Designing a minibinder against ecotin

Target, ecotin from Enterobacterales: MNRATIAGWVLTGISGLFALSASANDSLKAYPTTLPGLHRHVIQLPTLANEADQQVELIIGKEEQVDCNATSLLGTLTTETVKGWGYDYYQVAIKPGRLSTKMACVPNTKKKRFITLPLDTAQRFIRYNSKLPIVVYAPQEIAINYRIWQAKSAVMTAEQK

Starting binder: MTEEELSEAEVEAGSNNVYQYDGDGNWERVPIEDLSEPVLELIDEQLRERLRERFEAEREAQQ

Folding the sequences together gives this model.
């Protein structure tokens, strides 16, 4: 009556699953934890069957009390490469001052708005790739937000007219 | 410049002149030819958003 040997198999299978979780966290080791005066932001995307149909929009900015005028940050977003590894990361540099219109506003109508750093299309939209983190270094008050754009799968045909 | 011409400029491209503000009380006009497309698009979207907010506020005040 040696039914105890059957129970032994179940315990050995569990150990393998935890090793996979640990390897997922190692993807960031190539990236500096900080850069001088900058904080690291990480976007890790879930795996999808249709990643080629999607883009990631970067939305870089801060909350600020502003009036009715349009206002933007001044600065740059640059792409850098981790030497020897080929992994890309981004750096945000913010300059003092703002770009703004200068309209008369109704008094006492300031409200908190998210003002952004203007980005051209090539900087603003990043390929959806769940295998690589998007790593952005930015000054302390800067938030790195993002949203996903998805193309519909149907390809349509133009009419000849 | 007439009032109508100023109004059209204010609406058309984030319509008012754009300035660089240095945080020190100094405002320097940025010529429109020096503004990048991302800047022009951002200003246009924000001014359109401000108009939508006014329209919605006026609708609520009429209820």
């Amino acid at each position: 009556m040696n039914r105890a040997t059957i129970a032994g198999w179940v315990l050995t299978g569990i150990s393998g699953l935890f090793a996979l979780s640990a390897s997922a966290n190692d993807s960031l080791k190539a990236y500096p934890t900080t850069l001088p005066g900058l904080h690291r932001h990480v976007i890790q995307l879930p795996t999808l069957a249709n990643e080629a149909d999607q883009q990631v929009e970067l939305i870089i900015g801060k909350e600020e009390q502003v009036d009715c005028n349009a206002t933007s940050l001044l600065g740059t977003l640059t792409t850098e490469t981790v030497k020897g590894w080929g992994y890309d990361y981004y750096q945000v540099a913010i300059k003092p001052g703002r770009l703004s219109t200068k309209m008369a506003c109704v008094p006492n109508t300031k409200k908190k708005r998210f003002i952004t750093l203007p980005l051209d299309t090539a900087q603003r939209f990043i390929r959806y790739n769940s295998k690589l983190p998007i790593v952005v270094y930015a000054p302390q008050e800067i938030a790195i937000n993002y949203r996903i754009w998805q193309a519909k799968s149907a390809v349509m045909t133009a009419e000849q007219k | 410049m007439t009032e109508e011409e100023l109004s059209e400029a204010e609406v058309e491209a984030g319509s008012n002149n754009v300035y660089q503000y240095d945080g020190d009380g100094n405002w320097e006009r940025v010529p429109i030819e020096d503004l990048s497309e991302p800047v022009l698009e951002l200003i246009d979207e924000q001014l359109r958003e401000r108009l939508r907010e006014r329209f919605e506020a006026e609708r609520e005040a009429q209820q």

All structures and binding outcomes described here are computed predictions, not measurements.

Design 1. We begin with Tyr19→Lys and Tyr21→Lys in the binder's first strand. The tyrosines form backbone hydrogen bonds with target Ser100 and Arg98 respectively, and Tyr19 also rests against target Lys102. My read is a large predicted loss in affinity. No reliable bound arrangement emerges, perhaps because the lysines bring positive charge toward target Arg98 and Lys102 while removing two rings that suit a strand. The starting binder remains the working design.

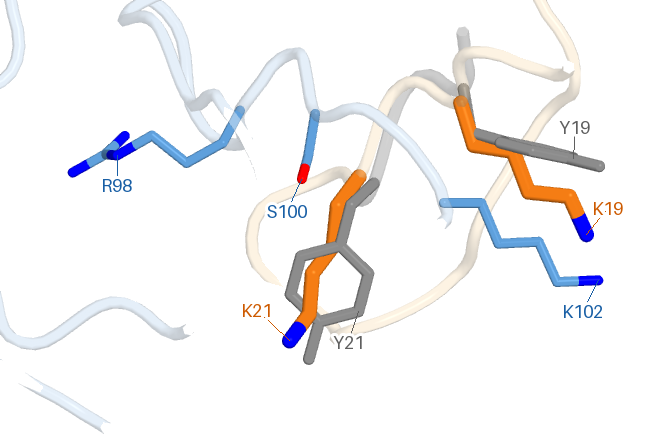
Tyr19→Lys and Tyr21→Lys, with old side chains in gray, new ones in orange, and target Arg98, Ser100 and Lys102 in blue. Only one of the repeated predictions is pictured each time, with dashes for its possible hydrogen bonds; the text counts only contacts that most of the models share.

Design 2. Asn16→Glu and Asn17→Val change residues that only graze the target, the first at Thr101 and the second along Ser100 to Lys102. This binder is predicted to engage less tightly than the working design. Glu16 makes no lasting contact and Val17 keeps the same light touch, so the contacts do little to explain the loss.

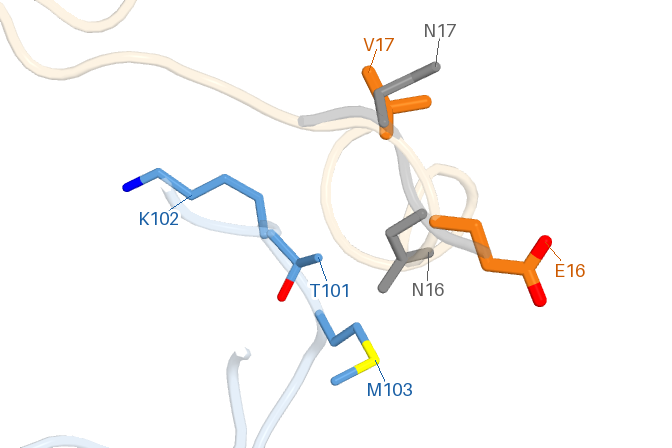
Asn16→Glu and Asn17→Val near target Thr101, Lys102 and Met103.

Design 3. Pro38→Phe and Val39→Leu lie in the binder's second helix. Pro38 meets target Pro118, Leu119 and Asp120, while Val39 meets target Leu99 and Pro118. With these substitutions, affinity is expected to decrease. The binder's placement becomes uncertain, and this patch may lack room for two larger side chains.

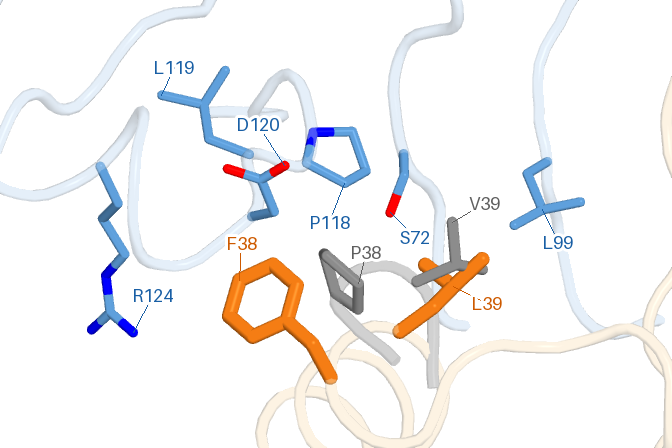
Pro38→Phe and Val39→Leu with target Leu99, Pro118, Leu119 and Asp120.

Design 4. Pro38→Phe now comes with Leu47→Ile and Arg50→Leu. Pro38 sits by target Pro118, Leu47 touches target Ala70 and Met103, and Arg50 lies against target Cys68 and Arg113. The predicted verdict is strongly destabilizing for binding. Without a dependable complex the cause is unclear, but removing the like-charge pairing of binder Arg50 and target Arg113 does not rescue this combination.

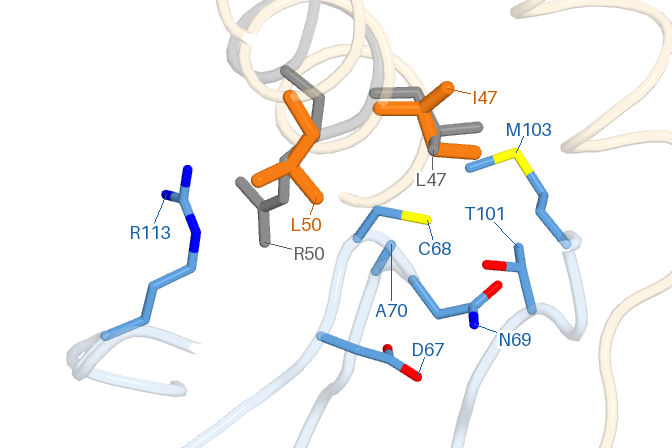
Leu47→Ile and Arg50→Leu with target Cys68, Ala70, Met103 and Arg113.

Design 5. The substitutions are Asn16→Gln, Asn17→Val and Gln20→Leu. Both asparagines brush the target around Thr101, and Gln20 rests on target Leu74 and Leu99. In summary, the predicted change is neutral, and it is not kept. Leu20 meets the same two leucines, and binder Arg50 gains a hydrogen bond to the backbone of target Cys68. Since Val17 is tolerated here, Glu16 becomes the likelier cause of the loss in design 2, although neither is tested alone.

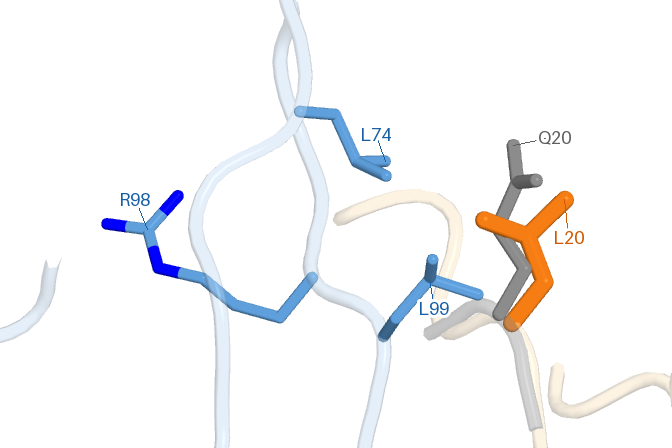
Gln20→Leu beside target Leu74, Arg98 and Leu99.

Design 6. Glu49→Trp, Arg50→Leu and Glu53→Trp replace three charges on the second helix. Glu49 has no regular partner, Arg50 touches target Cys68 and Arg113, and Glu53 forms a salt bridge with that same arginine. I read the prediction as a loss in affinity. Trp49 finds no partner, Leu50 keeps only target Cys68, and Trp53 just grazes target Lys111. Losing the salt bridge plausibly contributes, despite new hydrogen bonds between binder Asn17 and target Lys102.

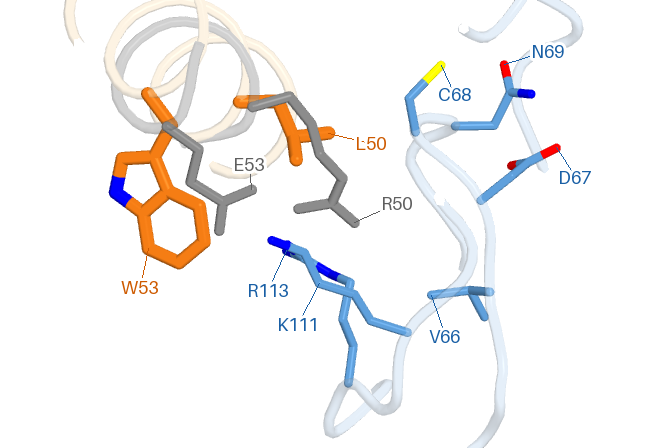
Arg50→Leu and Glu53→Trp with target Cys68, Lys111 and Arg113.

Design 7. Consider Gln20→Met with Gln46→Arg. Gln20 contacts target Leu74 and Leu99, while Gln46 lies on target Ala70 and hydrogen-bonds to the backbone of target Thr71. The modelled binder holds the target less tightly than the working design does. Its position is unresolved, but a long, charged arginine may be unable to reproduce the glutamine's hydrogen bond.

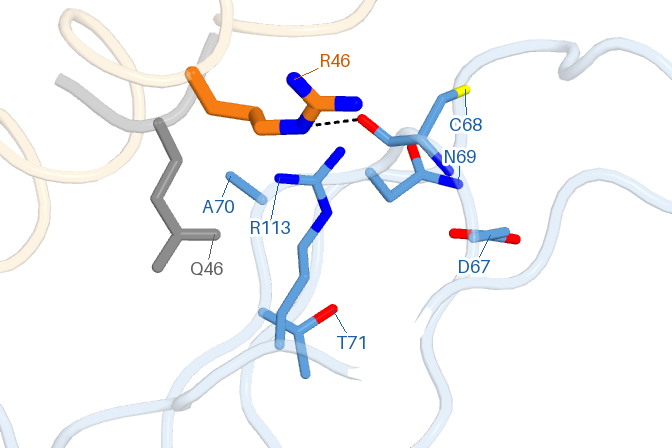
Gln46→Arg near target Ala70, Thr71 and Arg113.

Design 8. Gln46→Ser and Glu53→Tyr alter the residues that bond to the backbone of target Thr71 and pair with target Arg113. Affinity is expected to fall sharply. No trustworthy complex is obtained. Serine is probably too short to reach that backbone and tyrosine cannot form the salt bridge, so two polar anchors may disappear together.

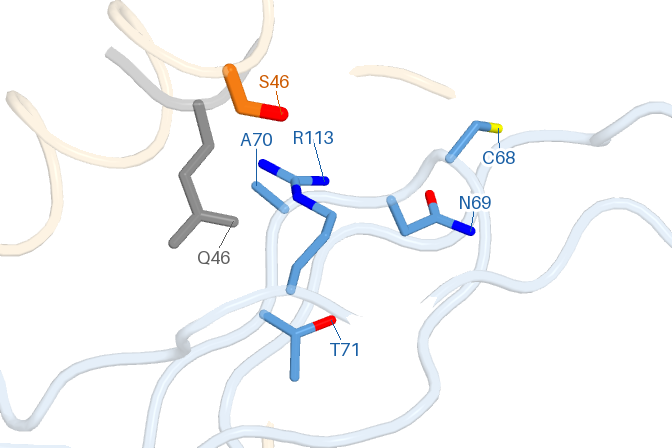
Gln46→Ser with target Asn69, Ala70 and Thr71.

Design 9. Here we have Asn17→Arg, Pro38→Lys and Leu42→Tyr. Asn17 skims target Ser100 to Lys102, Pro38 covers target Pro118 to Asp120, and Leu42 touches target Ser72 and Pro118. The computed verdict is destabilizing for binding. Arg17 and Lys38 keep the old contacts, while Tyr42 hydrogen-bonds to the target backbone at Thr71 and Thr116. Binder Arg50 gains a bond to target Cys68, but binder Gln46 loses its bond to target Thr71. Added hydrogen bonds may not pay when an existing one is displaced.

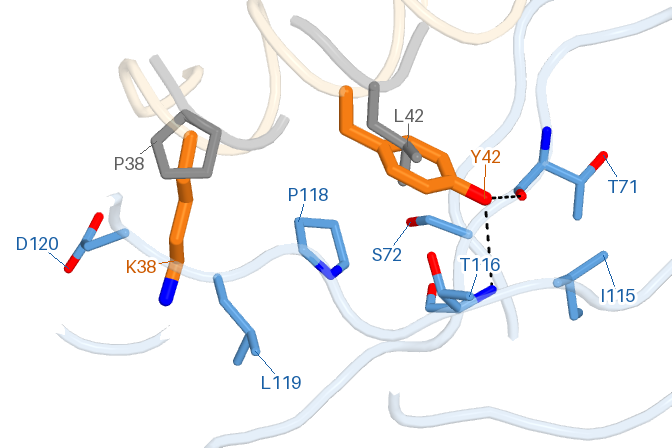
Leu42→Tyr and Pro38→Lys with target Thr71, Ser72, Thr116 and Pro118.

Design 10. Tyr21→Ile and Glu28→Thr change one residue in each binder strand. Tyr21 pairs through its backbone with target Arg98, and Glu28 has no persistent target contact. In summary, this is a predicted improvement, and it becomes the working design. Contacts at both positions are unchanged and do not explain the gain. Isoleucine and threonine are β-branched and favor strands, so either or both may steady the binder's sheet.

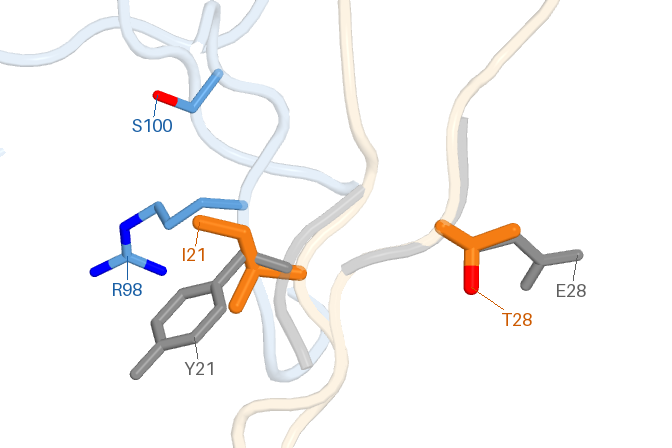
Tyr21→Ile and Glu28→Thr with target Arg98 and Ser100.

Design 11. Asn17→Met changes the loop residue that skims target Ser100 to Lys102, and Ile43→Trp changes a helix residue resting on target Ala70. My read is a large drop in predicted affinity. Met17 stays peripheral. Trp43 also reaches target Ser72 and Leu99 to Thr101, hydrogen-bonding to Ser72, and binder Glu53 gains a salt bridge with target Lys111. However, binder Gln20, Trp27 and Leu42 lose contact with target Leu99, Ser100 and Ser72 respectively, suggesting that the bulky ring crowds out its neighbors.

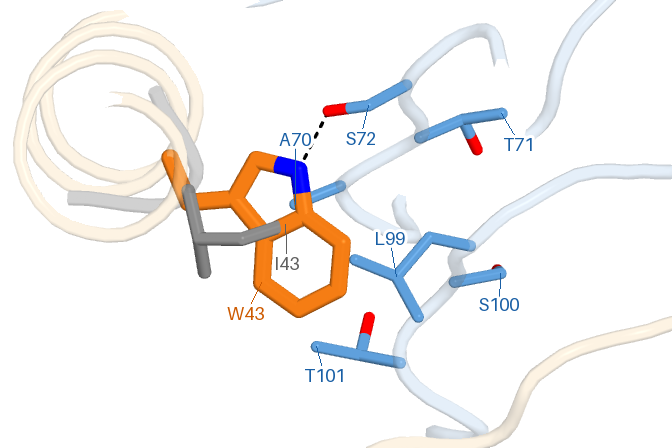
Ile43→Trp among target Ala70, Ser72, Leu99, Ser100 and Thr101.

Design 12. Glu12→Pro sits in the first helix, with no stable target contact, and Ile21→Arg sits where the backbone pairs with target Arg98. This binder is predicted to engage far less tightly than the working design. The pairing survives and binder Val11 and Pro12 meet target Lys102, the latter only faintly, while binder Gln20 loses target Leu99. Proline may distort the helix, and arginine may support the strand less well than isoleucine.

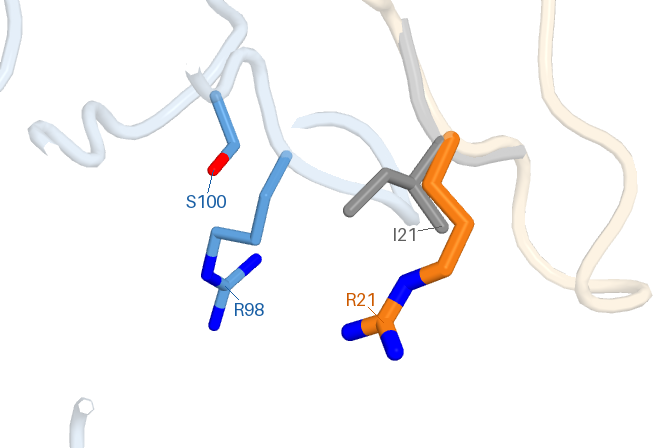
Ile21→Arg beside target Arg98 and Ser100.

Design 13. Ala9→Met changes another first-helix residue without a target partner, and Ile21→Lys again changes the residue paired with target Arg98. Affinity is expected to decrease greatly. Met9 finds no partner and Lys21 retains the backbone bond, so the contacts leave the loss unexplained. A positive charge near target Arg98 is one possible cost.

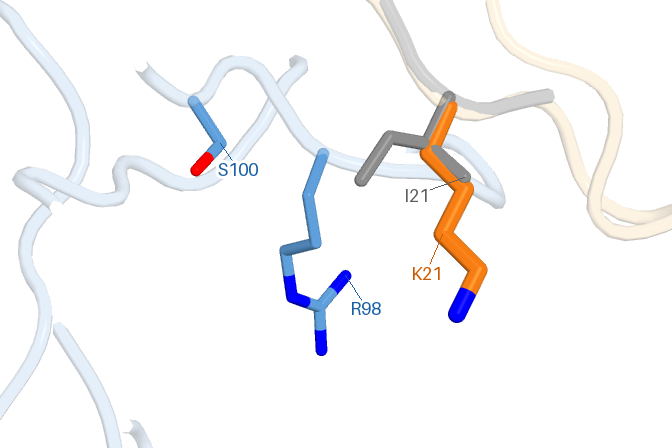
Ile21→Lys beside target Arg98 and Ser100.

Design 14. Take Ala13→Tyr, Ile43→Ser and Gln46→Phe together. Ala13 has no settled contact, Ile43 and Gln46 both touch target Ala70, and Gln46 bonds to the backbone of target Thr71. The predicted verdict is severely destabilizing for binding. The binder cannot be placed reliably. Serine offers little nonpolar surface and the phenylalanine ring cannot make the glutamine's hydrogen bond, so both could weaken the hold around target Ala70.

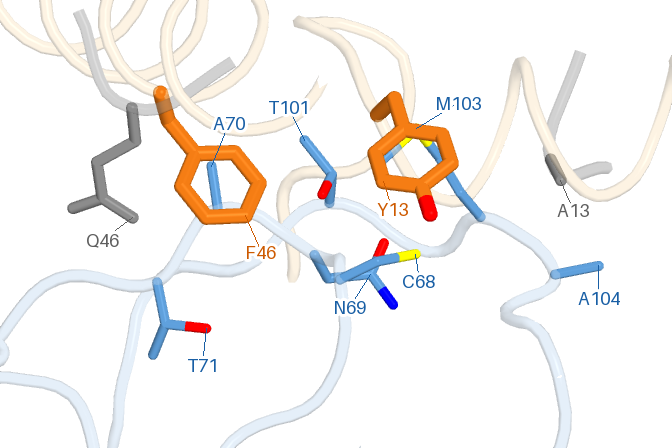
Gln46→Phe and Ala13→Tyr, laid onto the working design's pose, with target Ala70, Thr71, Thr101 and Met103.

Design 15. The substitutions are Gln20→Tyr, Ile21→Arg and Pro38→Ala. Gln20 touches target Leu74 and Leu99, Ile21 pairs with target Arg98, and Pro38 meets target Pro118 to Asp120. Overall, the prediction is an improvement, and all three enter the working design. Tyr20 trades target Leu99 for Gly97, Arg21 keeps its backbone bond and lies against target Arg98 despite their like charges, and Ala38 retains target Pro118 and Leu119. Arg21 is thus tolerable here, although another substitution could be masking a cost.

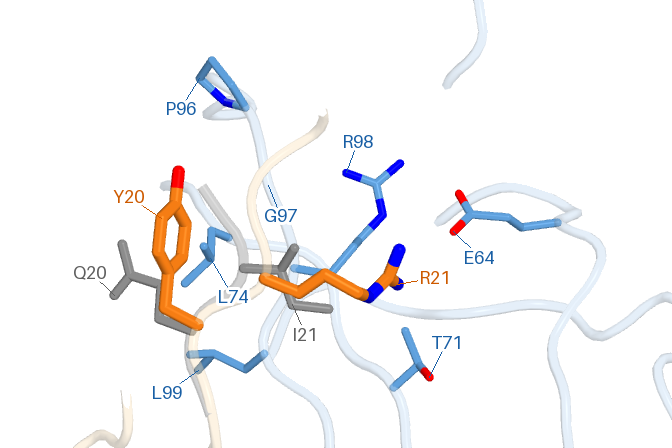
Gln20→Tyr and Ile21→Arg with target Leu74, Gly97, Arg98 and Leu99.

Design 16. Tyr20→Gln and Arg21→Ile reverse two of those substitutions, replacing the ring on target Leu74 and Gly97 and the charge beside target Arg98. I read this as a predicted gain in affinity, and it becomes the working design. Gln20 regains target Leu99 and the like-charge pairing disappears, either of which may help. Binder Asn17 now nestles against target Lys102 and hydrogen-bonds to its backbone, while binder Trp27 leaves target Ser100. This binder differs from design 10 only by Pro38→Ala, which isolates that substitution as favorable. Alanine may let the helix settle more comfortably against target Pro118.

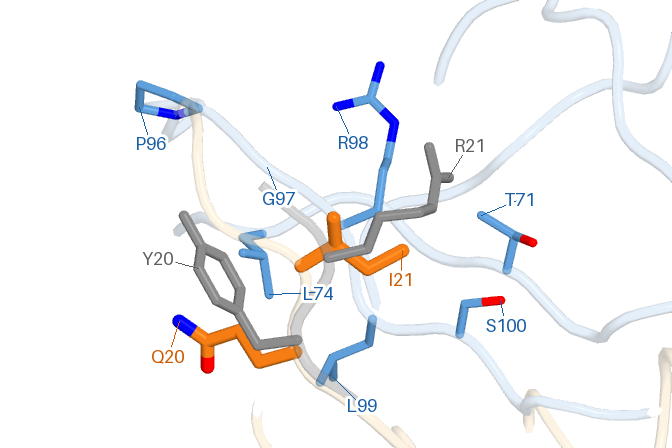
Tyr20→Gln and Arg21→Ile with target Leu74, Gly97, Arg98 and Leu99.

Design 17. Leu42→Ser and Glu45→Trp lie on the second helix, where Leu42 touches target Ser72 and Pro118, and Glu45 now forms a salt bridge with target Arg124. The modelled binder engages less tightly than the working design. Ser42 keeps target Pro118 and hydrogen-bonds to target Ser72, but Trp45 has no lasting partner. The smaller nonpolar surface and the missing salt bridge are both plausible costs.

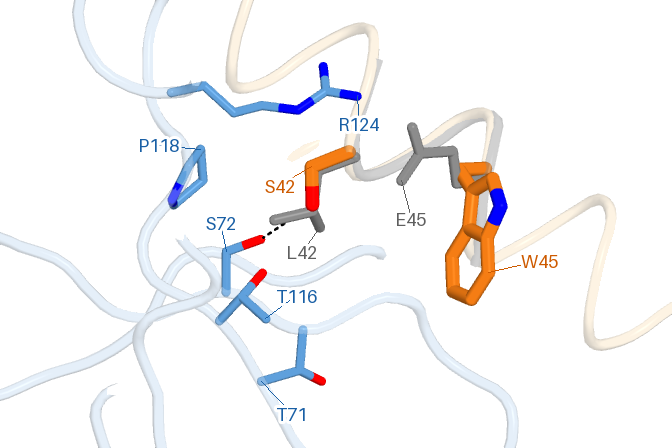
Leu42→Ser and Glu45→Trp with target Ser72, Pro118 and Arg124.

Design 18. Gly14→Asn, Gln20→Met and Leu42→Ile come together. Gly14 grazes target Thr101, Gln20 contacts target Leu74 and Leu99, and Leu42 contacts target Ser72 and Pro118. Affinity is expected to fall steeply. Asn14 loses the light touch, Met20 and Ile42 keep the old partners, and Ile42 adds target Thr116. Binder Asn17 loses its hold on target Lys102, which may reflect an unfavorable shift of the loop, though no single substitution can be blamed.

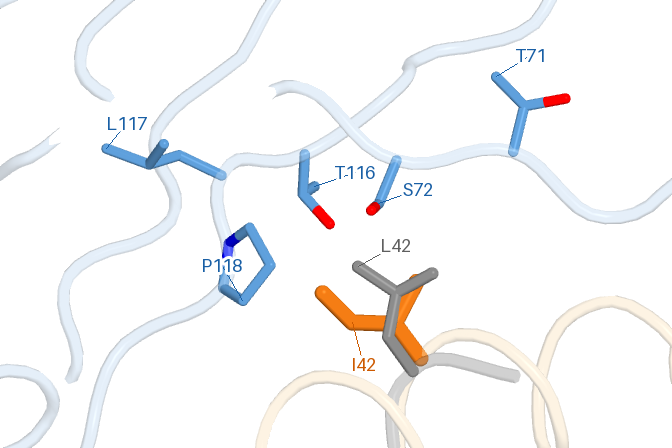
Leu42→Ile among target Ser72, Thr116 and Pro118.

Design 19. Ile21→Arg and Ile43→Met replace the isoleucines that pair with target Arg98 and rest on target Ala70. The computed verdict is strongly destabilizing for binding. Arg21 keeps its backbone bond but again lies against the like-charged target Arg98, and Met43 extends to target Thr71 and Leu99. Binder Leu47 and Glu53 gain target Thr101 and Lys111, while binder Asn17 lets go of target Lys102. Repulsion and the lost loop bonds may outweigh the added contacts.

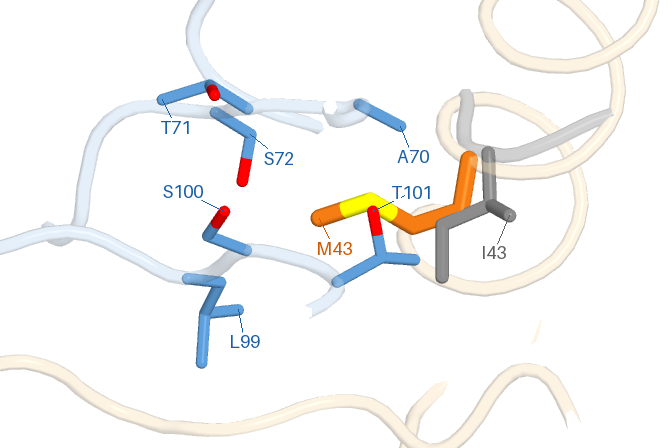
Ile43→Met among target Ala70, Thr71 and Leu99.

The best binder overall is design 16, which carries Tyr21→Ile, Glu28→Thr and Pro38→Ala. It is predicted to bind far better than the starting binder, and its interface is modelled with confidence.

Final binder: MTEEELSEAEVEAGSNNVYQIDGDGNWTRVPIEDLSEAVLELIDEQLRERLRERFEAEREAQQ

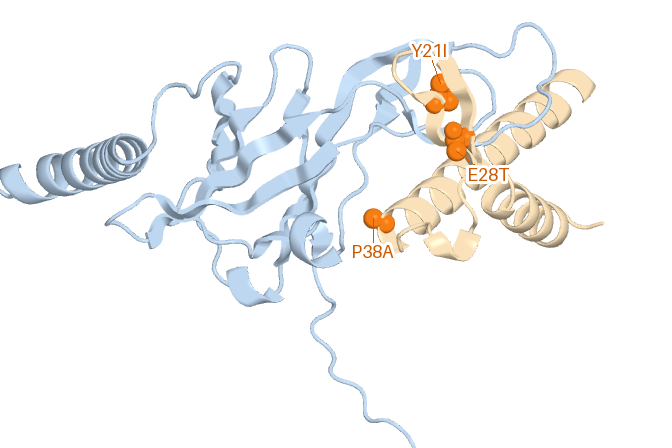
The final complex, with the target in pale blue, the binder in pale orange, and side chains that differ from the start as orange spheres.

What does ecotin want from a binder? The predictions first favor backbone pairing, with binder Asn17, Tyr19 and Ile21 bonded to target Lys102, Ser100 and Arg98. The rings of binder Tyr19 and Trp27 lie against target Lys102. Position 20 covers target Leu74 and Leu99, where glutamine serves and leucine appears tolerated. Uncharged, β-branched residues at positions 21 and 28 are favored as a pair. Positive charge at 21 is best avoided, since even the one improved design carrying it does better once positions 20 and 21 are changed back.

On the binder's second helix, the predictions favor a small alanine at 38 against target Pro118 and Leu119, followed by the medium-sized nonpolar Val39, Leu42, Ile43 and Leu47 over target Leu99, Pro118, Ser72 and Ala70. They also favor keeping the polar anchors: binder Gln46 to the backbone of target Thr71, Glu45 to target Arg124, and Glu53 to target Arg113, with binder Arg50 resting on target Cys68. Designs that put aromatic bulk on this face, or cut its contact residues down to serine, all fare worse in prediction, though always with several substitutions at once. Extra contacts appear to be of little use when they displace existing ones.